A lysine stood on one helix of the target, offering a positive charge at its tip and a hydrocarbon stem to pack against. It belonged to a PaREP1 family protein from Vulcanisaeta, and facing it was a 63-residue minibinder. Every structure and binding outcome here was computed, and none was measured.

Target sequence: MGPDPISLVNTARRDLQTLVNLVSNYERTKDVTILSNIVKLSLSIYDNAINAFLAVKGIRVKDPEHMSQVAHDFIPSEVASADLRDFLIKCLSQTDCNDDYISARIGELGRLVDYVHSVSTHSAIHRGL

Starting binder: NKKIEKKIKLTKQYLPAIQDVIDFFEFLMNQGEGIYQETYQDLKQLYKKFQKKLKRLKKKLAQ

That lysine, K40, met D20, V21 and F24 on the binder's first helix. The binder's loop lay against target D47, N48 and N51, and its second helix reached target E65, R85 and I89. Each round mutated the reference, meaning the best design so far.

Round 1 paired L46A with F50L, which left predicted binding about where it was, so the reference stayed. Binder L46 had only grazed target I89, L92 and S93. In a shifted pose, the smaller alanine settled against S93, while binder position 50 moved from target S93 to T95. Gains and losses elsewhere may have cancelled out.

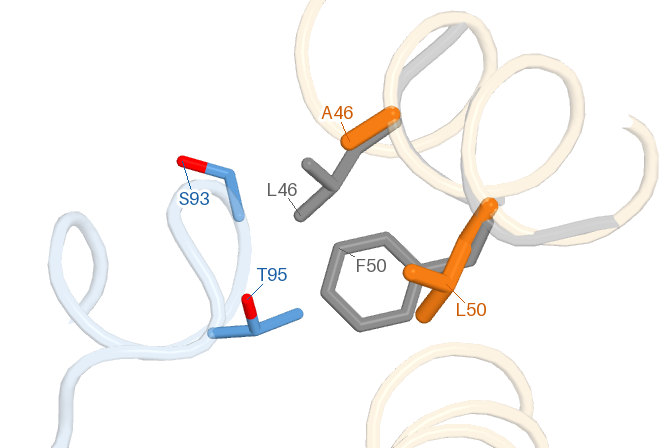
L46A and F50L near target S93 and T95, with the old binder laid onto the new pose, old side chains gray, new ones orange and target residues blue. In every panel, a dashed line is a polar contact in that particular model; only those that persist from model to model count as bonds in the text.

Round 2 set E33D and L43N against the reference, and the variant was predicted to bind more weakly. Binder D33 gained only a faint touch on target P3, and binder position 43 brushed target L43 and I89 before and after. A polar amide may have suited those greasy neighbours less well than leucine.

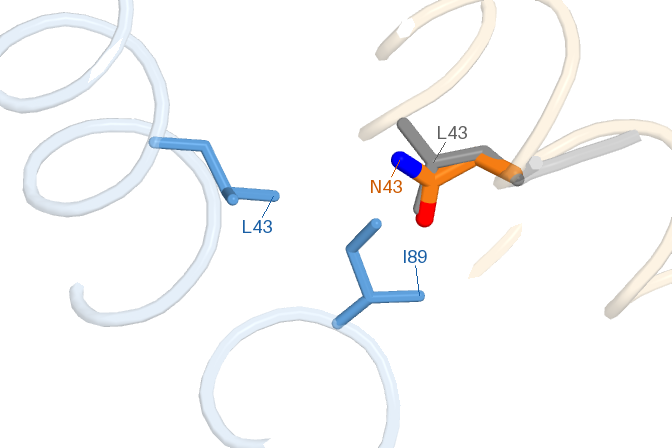
Binder L43N beside target L43 and I89.

In round 3, F24W with L46F came out ahead in the prediction and became the reference. The tryptophan kept the old ring's contact with target K40, while binder F46 rested against target I89 and K90, turning a marginal position into a steady contact. Larger aromatics plausibly filled the interface better, though neither mutation was tested alone.

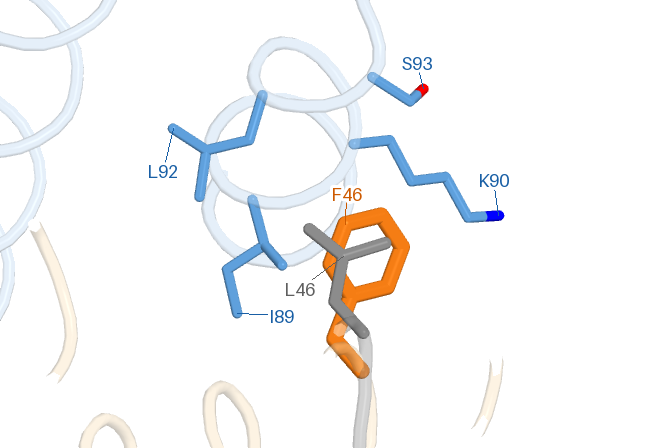
L46F among target I89, K90, L92 and S93.

The round 4 binder, with G34S and F50Q, was expected to bind far less avidly than the reference. The serine skimmed target P64 and E65, the glutamine gave up phenylalanine's contact with target S93, and the pose moved. Glycine had made no lasting contact, but it may have allowed a loop shape that serine disfavored.

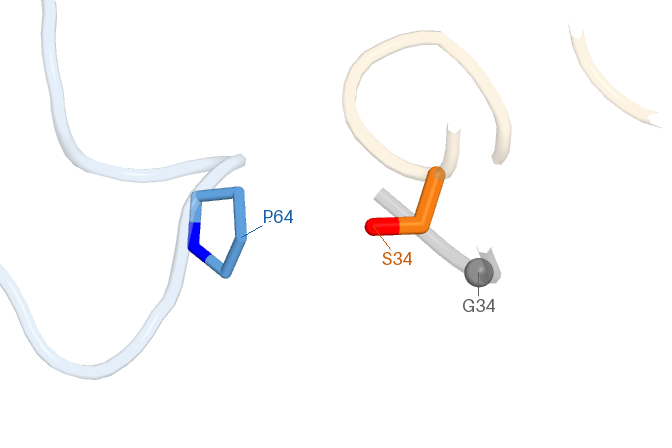
G34S near target P64, with the old binder laid onto the new pose.

Round 5 combined G34S with Y36N, which severely impaired predicted binding. Binder Y36 had lain against target S44 and D47 and hydrogen-bonded to N48. The variant could not be placed reliably, so there were no new contacts to compare.

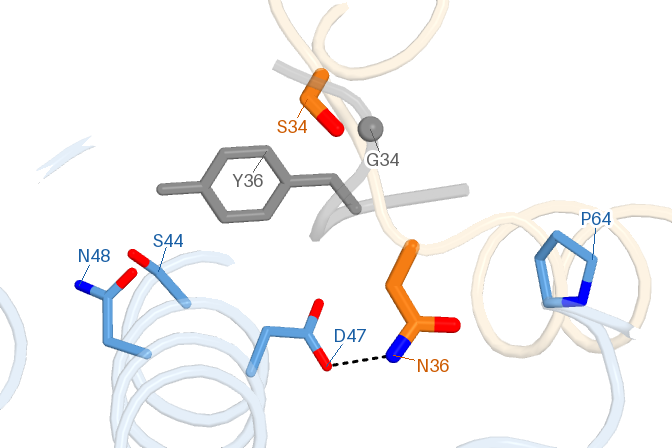
Y36N and G34S with target S44, D47, N48 and P64.

Round 6 compared E38L plus F50Q with the reference: the variant was predicted to bind tighter, and both mutations were kept. Binder L38 still packed against target E65 and R85, despite losing glutamate's salt bridge to R85 and hydrogen bonds to S68. Binder Q50 only grazed target S93 and D96.

Compensation may have come from binder T39, which gained a hydrogen bond to target R85, and binder Y14, which gained packing on target V32 and L92. F50Q had now appeared in both a loss and a gain, leaving its own effect unclear.

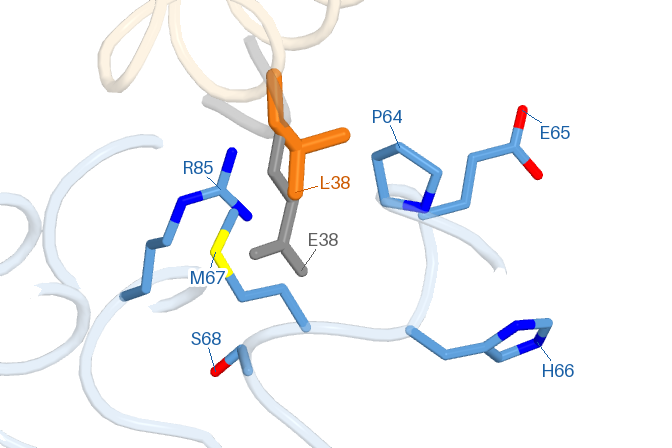
E38L with target P64, E65, S68, R85 and their neighbours.

In round 7, I35V with T39D fell behind the reference in the prediction. The aspartate formed a salt bridge with target R85 but lost threonine's hydrogen bond to target D47, an acid it might have repelled. The pose shifted, and binder position 35 left target L8 and N51 for P64.

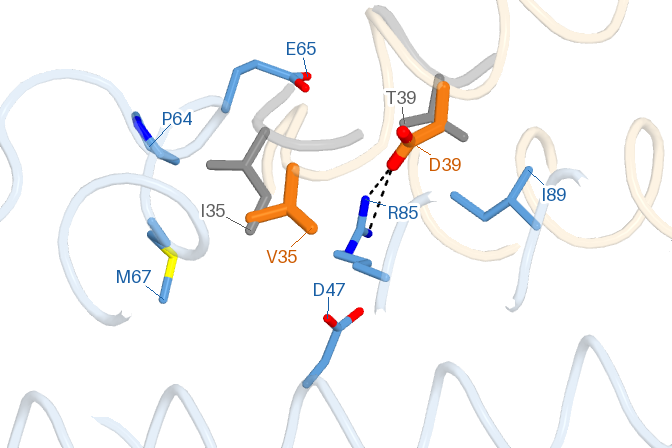
I35V and T39D near target D47, P64, R85 and I89, with the old binder laid onto the new pose.

With Y36N alone, the round 8 binder was expected to bind far less avidly, and again no dependable pose emerged. Asparagine can hydrogen-bond, but it probably lacked the reach and broad ring with which tyrosine had engaged target S44, D47 and N48.

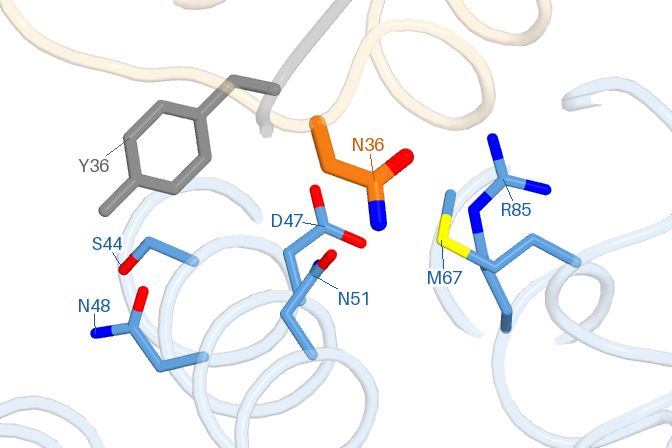
Y36N laid onto the earlier pose, near target S44, D47, N48 and N51.

Round 9 introduced F25Y and Q50Y, which impaired predicted binding. Binder Y25 kept its packing on target L43 and added hydrogen bonds to D47 and the backbone of L43 and S44. Binder Y50 packed against and hydrogen-bonded to target S93. But binder Y14 lost target V32 and L92, and binder D20 lost its bond to target S36. The new bonds may not have repaid those losses and the cost of shedding water.

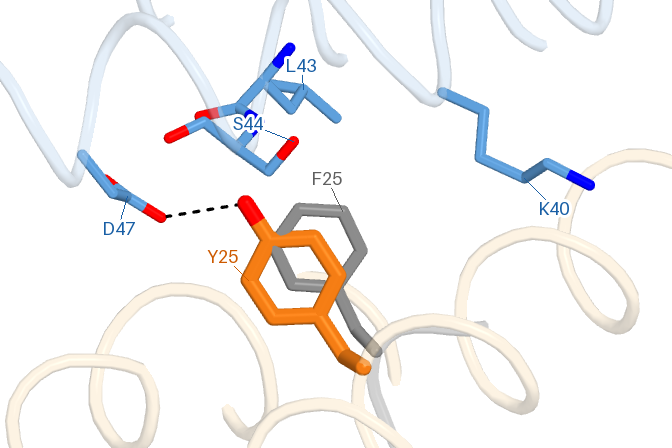
F25Y beside target K40, L43, S44 and D47.

Round 10 set D20S and E33R against the reference, and modelled binding was much weaker. Binder D20 had held a salt bridge to target K40 and a hydrogen bond to S36, whereas serine managed only a hydrogen bond to K40. Binder position 33 traded packing on target P3 for a glancing touch on D47. The lost charge pair was a plausible cause, though it was not isolated.

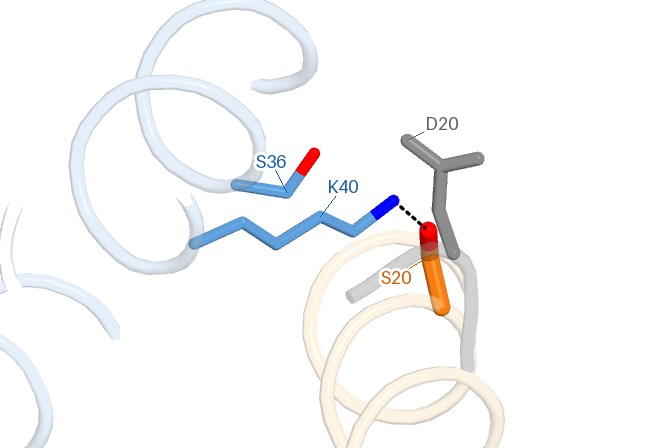
D20S with target S36 and K40.

In round 11, I35V alone came out behind in the prediction. Valine still reached target N51 but not L8, and binder E33 slipped off target P3. Removing a single carbon apparently left the side chain too short.

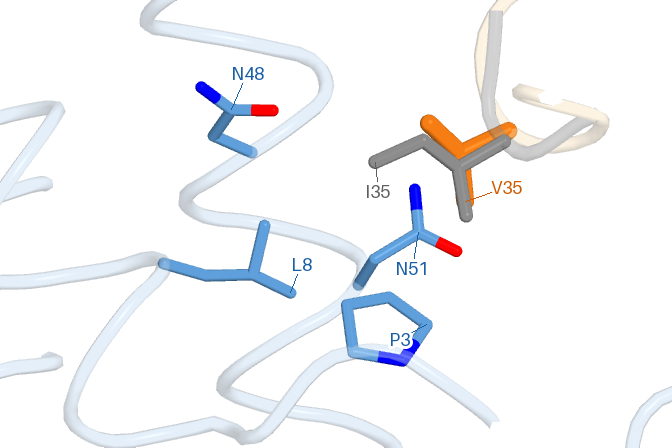
I35V near target P3, L8, N48 and N51.

The round 12 binder, carrying F25H and I35L, was expected to bind far less avidly. It had no trustworthy pose. Histidine brought polarity where phenylalanine had covered target L43 and S44, and leucine moved the branch of the side chain that had met target L8 and N51. Either could have hurt.

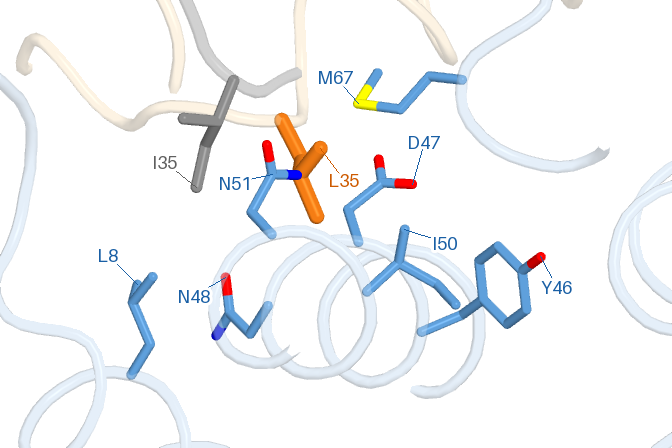
I35L laid onto the earlier pose, near target L8, D47, N48 and N51.

Round 13 brought V21D and F46Y, which sharply reduced predicted binding and left the pose unresolved. Binder V21 had nestled among target S36, V39, K40 and L92, and binder F46 against target I89, K90, L92 and S93. Burying a charge in valine's place was probably costly, although the added hydroxyl could have contributed.

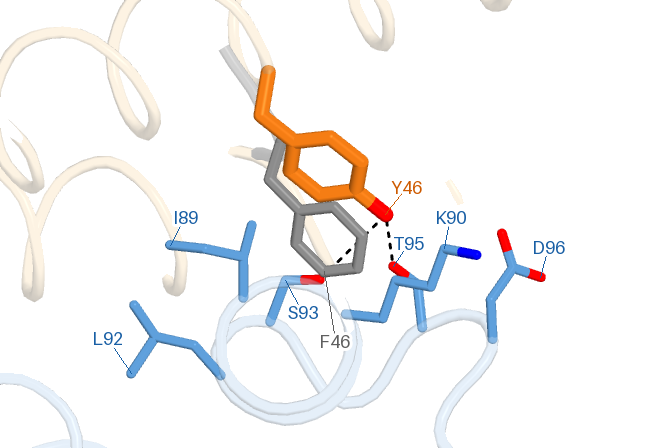
F46Y with target I89, K90, L92, S93, T95 and D96.

Round 14 compared F25L plus I35L with the reference, and predicted binding was far weaker. Binder L25 lost the ring's hold on target L43 and S44, while binder L35 met target D47 instead of L8 and N51. As the pose moved, binder Y36 also lost target S44 and N48. Hydrophobicity without the original shapes seemed insufficient.

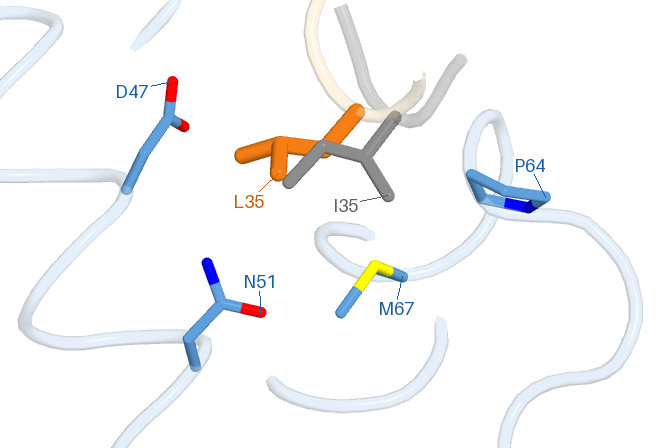
I35L near target D47, N51, P64 and M67, with the old binder laid onto the new pose.

In round 15, V21I with I35Y landed far behind in the prediction, with no convincing placement on the target. Both mutations added bulk, one beside target V39 and L92 and the other beside target L8 and N51. Crowding was possible, but no new contacts were available to confirm it.

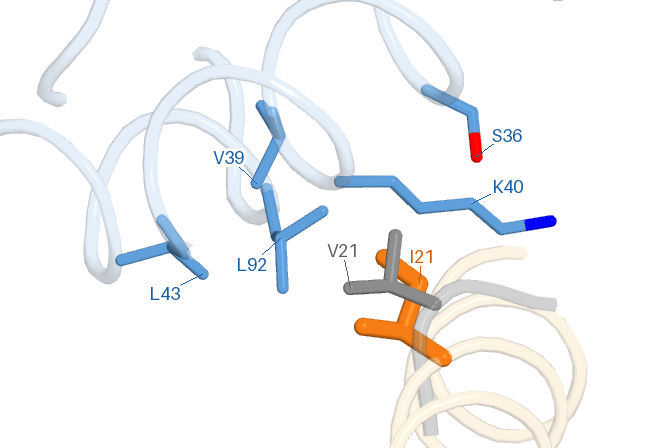
V21I among target S36, V39, K40, L43 and L92.

With P16V, the round 16 binder was expected to bind more avidly, and it became the reference. Neither proline nor valine made steady contact with the target, so the effect appeared indirect. Proline lacks the backbone NH that helices use for hydrogen bonding, and replacing it may have relaxed the first helix.

The pose shifted, adding packing between binder D20 and target S36, binder W24 and target L43, and binder Y36 and target E65. Binder F25, E33 and I35 let go of target S44, P3 and N51, respectively.

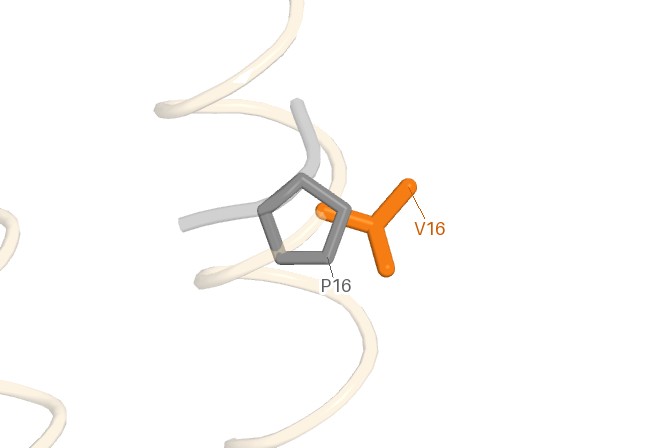
P16V, with no target residue close enough to be drawn.

Round 17 combined L10K with I18V, which greatly impaired predicted binding. The lysine abandoned leucine's contact with target Q94 and only brushed V32, while the shorter valine scarcely reached target L92, where isoleucine had packed. Binder Y14 also lost target L35 and Q94, suggesting that this whole patch had loosened.

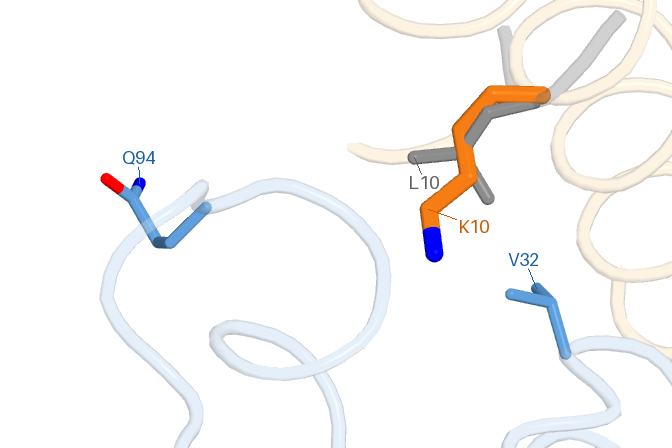
L10K near target V32 and Q94.

The best design was therefore the round 16 binder, carrying P16V, F24W, E38L, L46F and F50Q. It was predicted to bind far better than the start, with a confidently modelled interface.

Final binder: NKKIEKKIKLTKQYLVAIQDVIDWFEFLMNQGEGIYQLTYQDLKQFYKKQQKKLKRLKKKLAQ

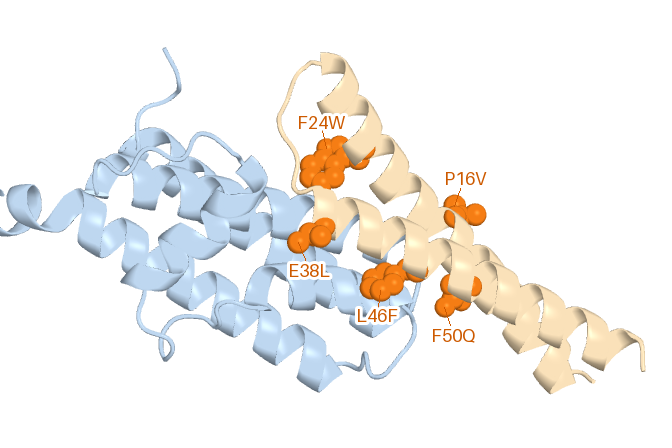
The whole final complex, with the target pale blue, the binder pale orange and side chains that differ from the start as orange spheres.

Against this target, the predictions favored a hydrophobic first-helix face with an acid beside it. Binder L10, Y14 and I18 covered the patch around target V32, L35, L92 and Q94, and a compact V21 fitted against target V39 and L92. Binder D20 paired with target K40, while the aromatic W24 and F25 together covered target K40 and L43. Valine was preferred to proline at binder position 16.

On the second helix, the favored combination put binder F46 against target I89, L92 and S93, binder L43 against target I89, binder L38 against target E65, and a neutral T39 within hydrogen-bonding reach of target R85. In the binder's loop, single mutations supported tyrosine at 36 and isoleucine at 35. Both were tested before the final pose shift, after which Y36 lay against target E65, S68 and R85, and I35 had no steady contact.

The predictions argued against shrinking those loop residues. More tentatively, because the mutations came in pairs, they also argued against replacing binder G34 or F25, removing the charge at 20, adding charge or bulk at 21, and weakening the hydrophobic side chains at 10, 18 and 43. Extra hydrogen bonds or salt bridges did not by themselves predict tighter binding.